Interviewer: How does a nanobody grip a surface where greasy side chains lie among acidic ones? Our target is a dinitrogenase iron-molybdenum cofactor biosynthesis domain-containing protein from Pseudomonadota.

Target: MRHLRLVESTKVHAMKVKIAFATSDRRAVNQHFGAAESFAVYELGESETRLIEVAEFIETAMDGHEGKLAAKVELLGDCAAVYCNAVGASAIQQLLAKGIQPMRVDEGTLIDELLCSLQRSMANEPPVWLAKHLKKQSVGGRFAEDEEWQE

Starting nanobody: QVQLQESGGGLVQPGGSLRLSCAASGFTSGIRAMYWVRQAPGEGREWVSVILTRSGSTYYADSVKGRFTIARDNVKNTLYLLMDSLKSDDTAVYYCAAFAPSPGRGIISIHWGQGTQVTVSS

The two are predicted to dock like this:
Amino acid sequence: MRHLRLVESTKVHAMKVKIAFATSDRRAVNQHFGAAESFAVYELGESETRLIEVAEFIETAMDGHEGKLAAKVELLGDCAAVYCNAVGASAIQQLLAKGIQPMRVDEGTLIDELLCSLQRSMANEPPVWLAKHLKKQSVGGRFAEDEEWQE
Amino acid sequence: QVQLQESGGGLVQPGGSLRLSCAASGFTSGIRAMYWVRQAPGEGREWVSVILTRSGSTYYADSVKGRFTIARDNVKNTLYLLMDSLKSDDTAVYYCAAFAPSPGRGIISIHWGQGTQVTVSS
């Protein structure tokens, strides 16, 4: 391949982003953001997808909604997006403030289908929120501004 | 092996104070958040407090807000819960929990301690 990616390329890898899915079965998006007890987090790369973490949140009947929501949002802070069946206005504001794109989909939408769709878009015309996270993943200065990600 | 060990529970009168400690060991990739969770007899687990290790932000359940303080000593890798103005309703087993990577796969999950009993009684 390209000599500049020679041996060192085995430790330097393609751009990857994290996508979270509100899910109880790791197959379909089937949870509302605020009530979700579990999120499956996938690492999305150009040629692969991989389940890398399961984020469990304590969702017993609680009276501290604002604090619990803020903690949930902060713990997903490395994710580029979170897919759920519903998400309230307060959660949307907090997610966007942390750079996490809230994505609402119909209950039962398959995670594999969403990942495939996003993976294809990574190579072609990624949505703005995805493109921003791919840019950050380029290790700051390396991929910085000198590429044609722009408009 | 990751491990969380609680201590400091005991019997205390209403209005009293208690400090719980949780020693964390074996967490090589760093802890993202630490929690106190309690379980009263015959009840489910109730979230009490969380501290986020990167930002230092703390959050509390409404039932303990203003009475309990969560704190972490990063050098000793120890979590604390300072409990003031204790009530009989605070009687429970208190668990420490950590949201941290599992060894080997980079999977991040909640790790639980064994619990320490707090009893608030005259």
């Amino acid at each position: 391949m390209r000599h500049l990616r020679l041996v060192e390329s085995t430790k330097v890898h393609a751009m990857k982003v994290k996508i979270a899915f509100a899910t109880s079965d790791r197959r379909a998006v089937n949870q509302h953001f605020g009530a979700a007890e579990s999120f499956a987090v996938y690492e999305l790369g150009e040629s692969e997808t991989r389940l890398i973490e399961v984020a469990e949140f304590i969702e017993t009947a609680m009276d501290g909604h604002e604090g619990k929501l803020a903690a949930k949002v902060e713990l997903l802070g490395d994710c580029a997006a979170v897919y759920c069946n519903a998400v309230g206005a307060s959660a949307i504001q907090q997610l966007l403030a942390k750079g996490i794109q809230p994505m609402r989909v119909d209950e039962g939408t398959l995670i594999d289908e969403l990942l495939c769709s996003l993976q294809r878009s990574m190579a072609n015309e990624p949505p703005v929120w995805l493109a921003k996270h791919l840019k950050k993943q380029s290790v700051g200065g390396r991929f910085a501004e000198d590429e044609e990600w722009q408009e | 092996q990751v491990q969380l060990q609680e201590s400091g529970g005991g019997l205390v009168q209403p209005g009293g104070s208690l400090r719980l400690s949780c020693a964390a060991s074996g967490f090589t990739s760093g802890i993202r958040a630490m929690y106190w969770v309690r379980q009263a007899p015959g009840e489910g687990r109730e979230w009490v407090s969380v501290i986020l290790t990167r930002s230092g932000s703390t959050y509390y359940a409404d039932s303990v807000k203003g009475r309990f303080t969560i704190a972490r000593d990063n050098v000793k890798n120890t979590l604390y819960l300072l409990m003031d103005s204790l009530k009989s309703d605070d009687t429970a087993v208190y668990y420490c929990a950590a949201f941290a990577p599992s060894p080997g796969r980079g999977i991040i999950s909640i790790h639980w301690g064994q619990g320490t009993q707090v009893t608030v009684s005259s």

Designer: It has to cover nonpolar groups while leaving charges a partner or access to water. All structures and outcomes here are computed from modelled interfaces, not measured. Numbering is sequential along each chain, and mutations are always the binder's.

Interviewer: Is predicted binding better after R32H in CDR1 and S55H in CDR2, or not?

Designer: It's worse. R32 forms a salt bridge with target E53, and S55 hydrogen-bonds to target E74. Mostly neutral, bulky histidine may replace them poorly, but this design has no reliable pose to inspect.

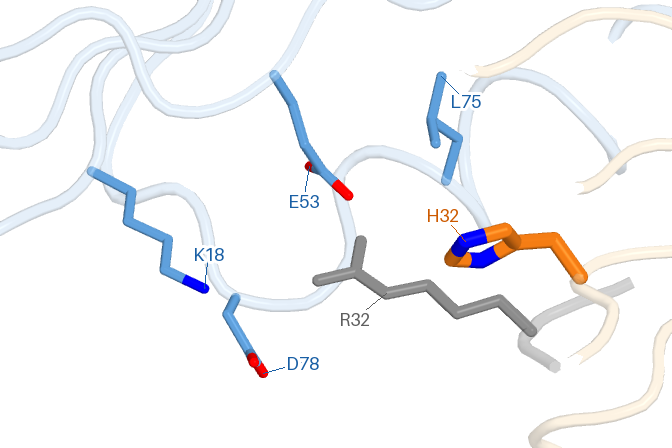
R32H, with the old side chain gray, the new one orange, and target K18, E53, L75 and D78 blue. Only one of the repeated predictions is pictured each time, with dashes for its possible hydrogen bonds; a bond that most other predictions lack is treated as absent in the text.

Interviewer: True or false: L52D with Y59T, in CDR2, weakens predicted binding.

Designer: True, it weakens. L52 and Y59 cover the target helix around A71. The new placement is uncertain, but I suspect lost packing and repulsion from target E74.

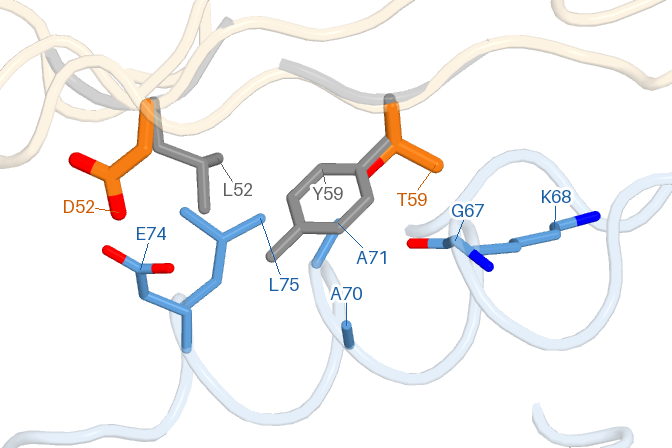
L52D and Y59T, overlaid on the earlier pose, near target G67, A71 and E74.

Interviewer: Does F99N in CDR3 improve predicted recognition?

Designer: Yes, it improves, making this the running best. Phenylalanine rests against target A55 and L75, whereas asparagine hydrogen-bonds to the target's E56 backbone. That strand may prefer a polar partner here.

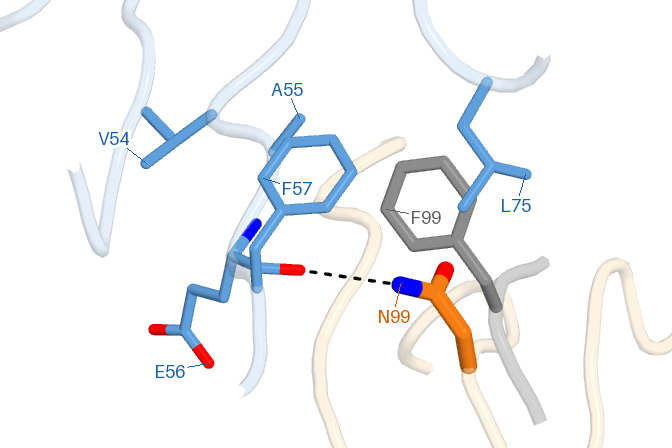
F99N beside target A55, E56 and L75.

Interviewer: Is modelled binding better after L52I plus I108T in CDR3?

Designer: Better, yes, and both carry forward. Position 52 now reaches target L75 as well as E74. Position 108 loses packing against target E53 and backbone pairing with V54, keeping only glancing contact. The helix packing may outweigh that loss, though neither mutation is isolated.

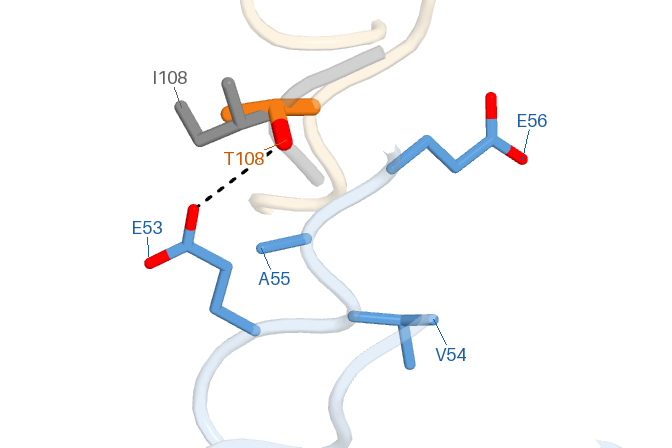
I108T along target E53 through E56.

Interviewer: True or false: I107L in CDR3 makes a weaker predicted binder.

Designer: False; it barely shifts, so I107 stays. Leucine retains contact with target V54 and adds E53, apparently to little effect.

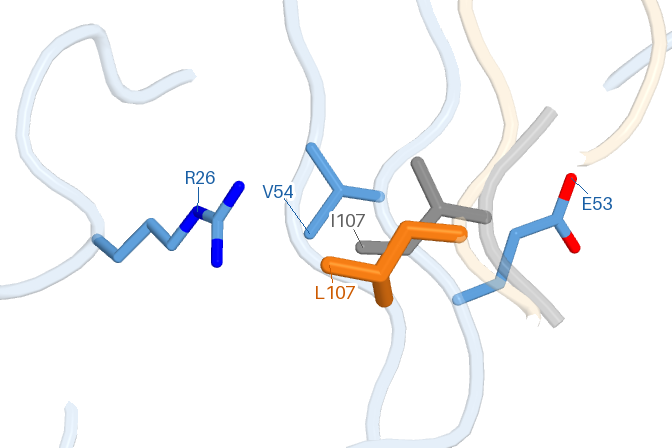
I107L near target R26, E53 and V54.

Interviewer: Do Y35R in CDR1 and T108S improve modelled recognition?

Designer: No, it worsens sharply. Arginine trades tyrosine's packing against target I58 for a hydrogen bond to the target's E56 backbone, while S108 just grazes target V54. Uncovering the hydrophobic I58 is a plausible cost.

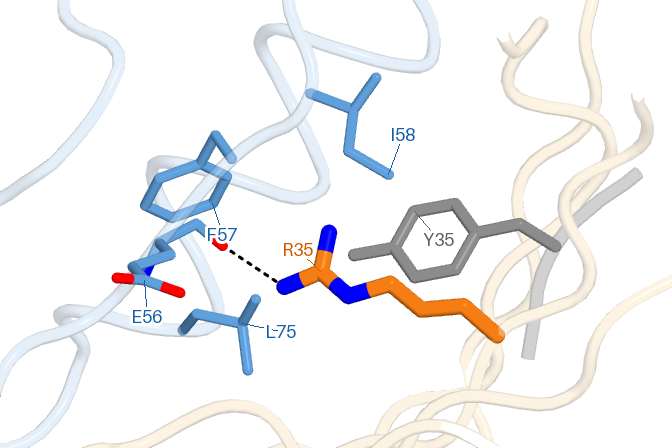
Y35R beside target E56, F57 and I58.

Interviewer: Is binding expected to be better after I110D in CDR3, or not?

Designer: It's far worse. Isoleucine lies against target E56 and I58; aspartate only brushes E56 and F57. It probably sacrifices nonpolar contact while bringing like charges together.

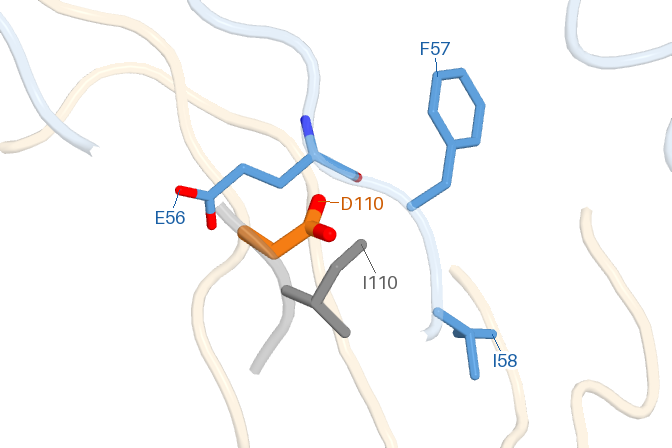
I110D with target E56, F57 and I58.

Interviewer: True or false: Y35G weakens computed binding.

Designer: True, it becomes far weaker. No dependable pose emerges, but glycine removes the ring that meets target I58, suggesting that this packing matters.

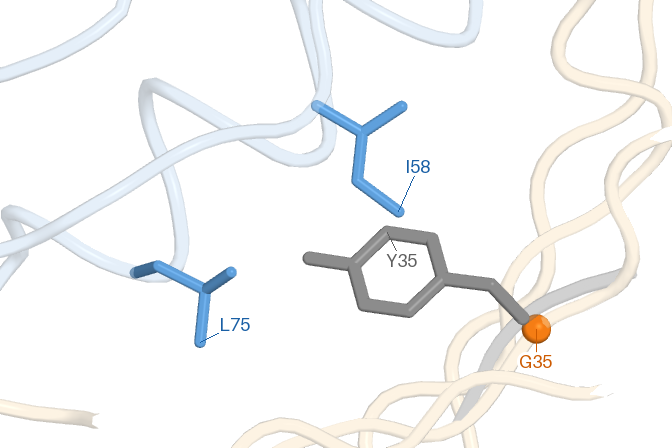
Y35G, overlaid on the earlier pose, near target I58 and L75.

Interviewer: Do G106L and T108I in CDR3 improve predicted recognition?

Designer: Yes, and both enter the running best. Leucine settles against target I52, which glycine hardly reaches. Restored I108 contacts target E53 and pairs its backbone with V54 and E56. Together they may seat the loop more firmly along the strand.

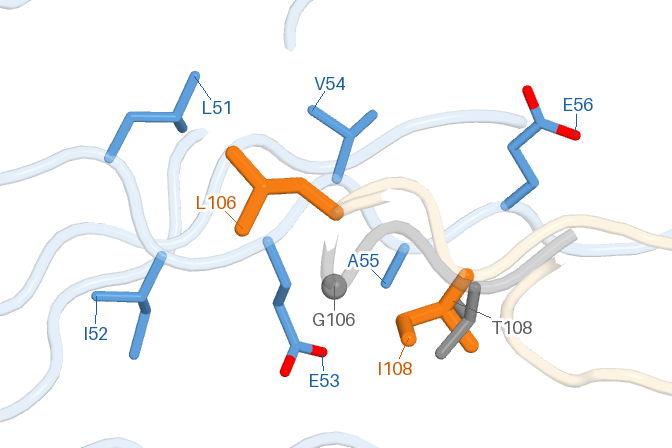
G106L and T108I along target L51 through E56.

Interviewer: Is predicted binding better after I110L?

Designer: No, much worse. Close packing against target E56, F57 and I58 becomes marginal. Leucine is similarly greasy but branches farther from the backbone, so shape seems important.

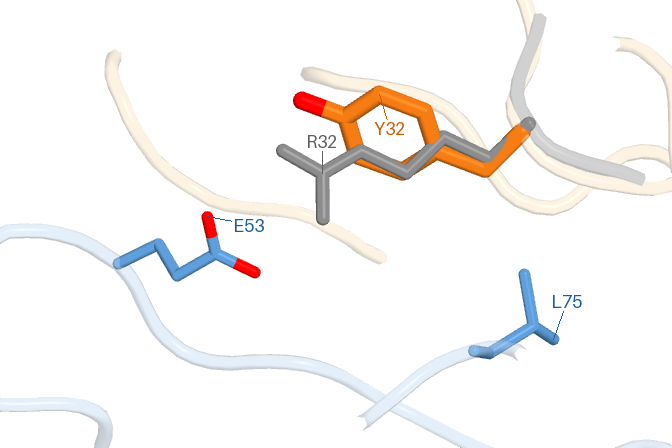
R32Y, overlaid on the earlier pose, near target E53 and L75.

Interviewer: And for a separate design, true or false: R32Y with V50K in CDR2 weakens predicted binding.

Designer: True, greatly, and its placement is unresolved. Tyrosine cannot keep the salt bridge to target E53, and lysine may bury a charge where valine skims target A71. R32, V50 and I110 all stay.

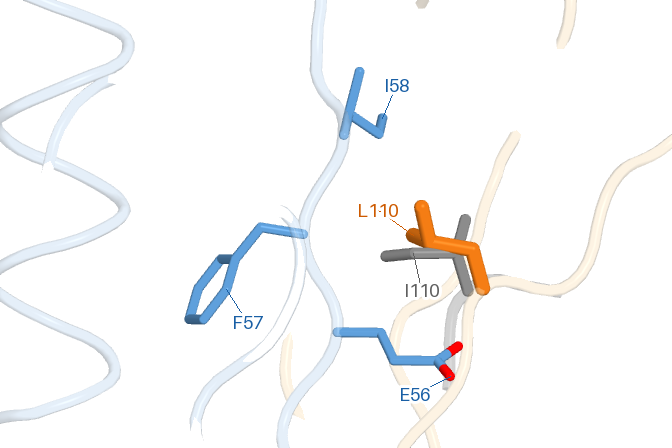
I110L against target E56, F57 and I58.

Interviewer: Does S109A in CDR3 improve computed recognition?

Designer: Yes, it improves, and alanine carries forward. Either residue scarcely meets target E56, so local contacts don't explain it. Elsewhere, binder W47 gains packing against target I58.

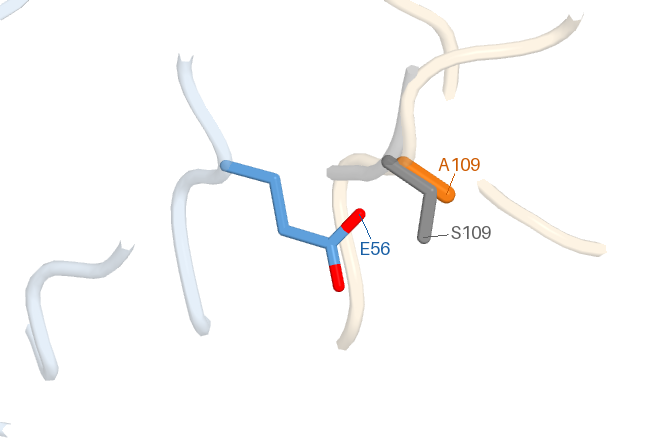
S109A beside target E56.

Interviewer: Is modelled binding better after R32Q and I52L, or not?

Designer: It's far worse. Glutamine contacts target L75 but forfeits the salt bridge to E53, while position 52 shifts from target L75 toward A70. Either change could contribute.

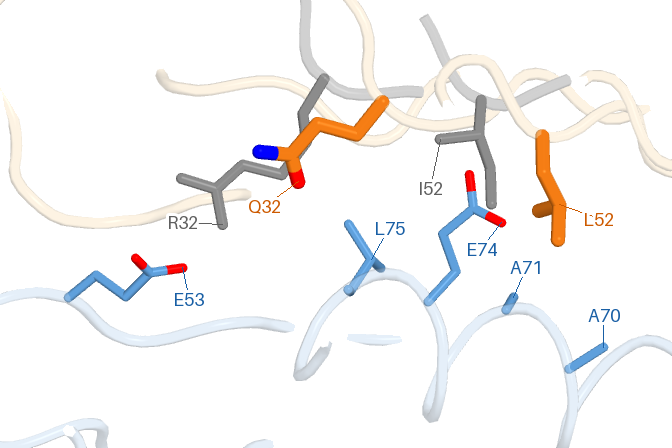
R32Q and I52L near target E53, A70, E74 and L75.

Interviewer: True or false: V50I with S57K, in CDR2, weakens expected binding.

Designer: True, by a lot. I50 presses against target A71, and K57 replaces serine's hydrogen bond to target E74 with a salt bridge. However, it also approaches positive target K98, and binder Y59 loses its hydrogen bond to target E74. Those costs may outweigh the gains.

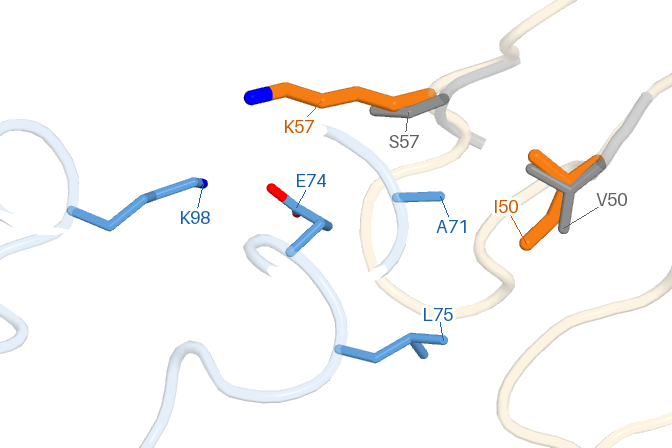
V50I and S57K near target A71, E74 and K98.

Interviewer: Does A33I in CDR1 improve predicted recognition?

Designer: No, it worsens greatly. Alanine touches target L75, and isoleucine adds A71 and E74. But binder I52 loses target L75, binder V37 loses target I58, and binder R54 switches its salt bridge from target D78 to E74. The extra bulk probably displaces its neighbours.

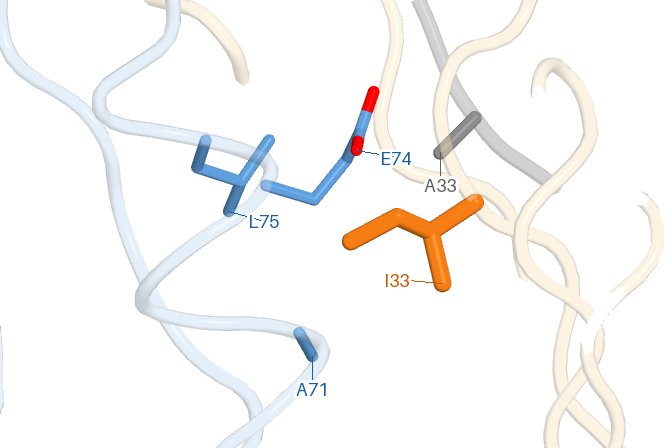
A33I facing target A71, E74 and L75.

Interviewer: Is computed binding better after L106G and I110V?

Designer: No, it's worse. Glycine keeps the backbone bond to target V54 but gives up packing along L51, I52 and E53. Valine preserves position 110's contacts, so I suspect the missing leucine, without being able to separate them.

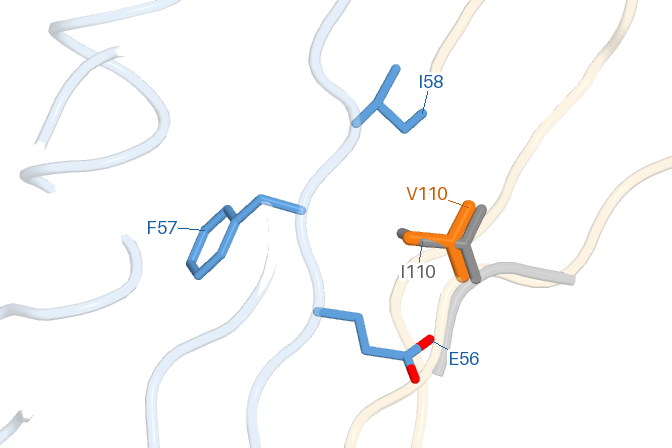
I110V beside target E56, F57 and I58.

Interviewer: True or false: S57P makes a weaker predicted binder.

Designer: True, it weakens. Proline lacks the hydroxyl that bonds to target E74, and binder R54 loses its salt bridge to target D78, perhaps because the rigid ring reshapes CDR2.

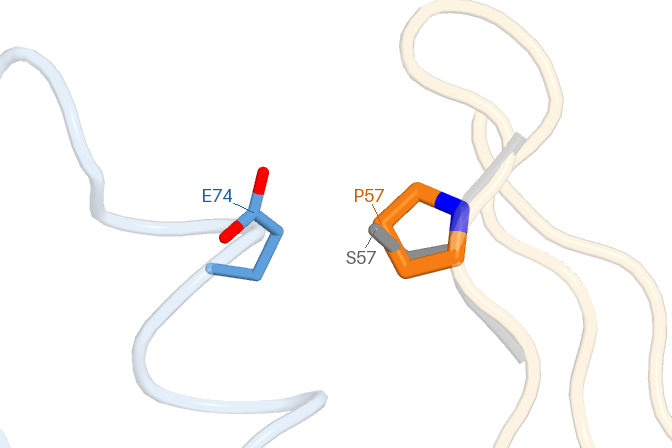
S57P next to target E74.

Interviewer: Which design is best overall?

Designer: The one carrying L52I, F99N, G106L and S109A. Its interface is confidently modelled, and its predicted binding is far better than the starting nanobody's.

Its sequence: QVQLQESGGGLVQPGGSLRLSCAASGFTSGIRAMYWVRQAPGEGREWVSVIITRSGSTYYADSVKGRFTIARDNVKNTLYLLMDSLKSDDTAVYYCAANAPSPGRLIIAIHWGQGTQVTVSS

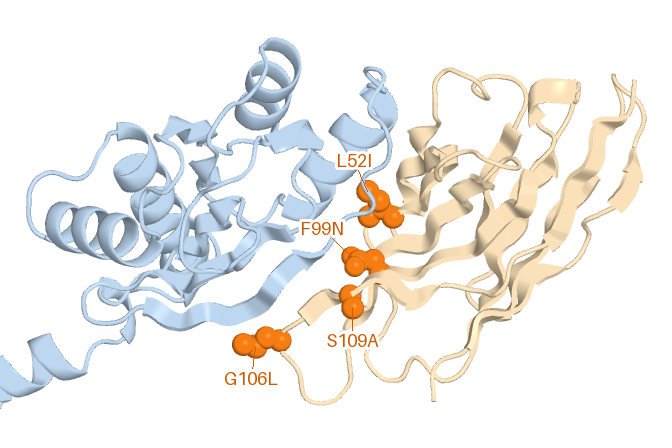
The final complex, with the target pale blue, the binder pale orange and the changed side chains as orange spheres.

Interviewer: What does this target want from a binder?

Designer: Along the target's strand, the predictions favor backbone hydrogen bonds supported by nonpolar packing from binder L106, I108 and I110, with asparagine at 99 and alanine at 109. Binder R32 supplies a positive partner for target E53, while Y35 and the framework's V37, W47 and W112 surround target I58.

On the target's helix, they favor packing from the binder's small A33, branched I52 and aromatic Y59, with hydroxyls at 55, 57 and 59 for target E74 and arginine at 54 for target D78. On the binder, they argue against removing the ring at 35, enlarging 33, putting proline at 57, or adding charge or different branching at 110.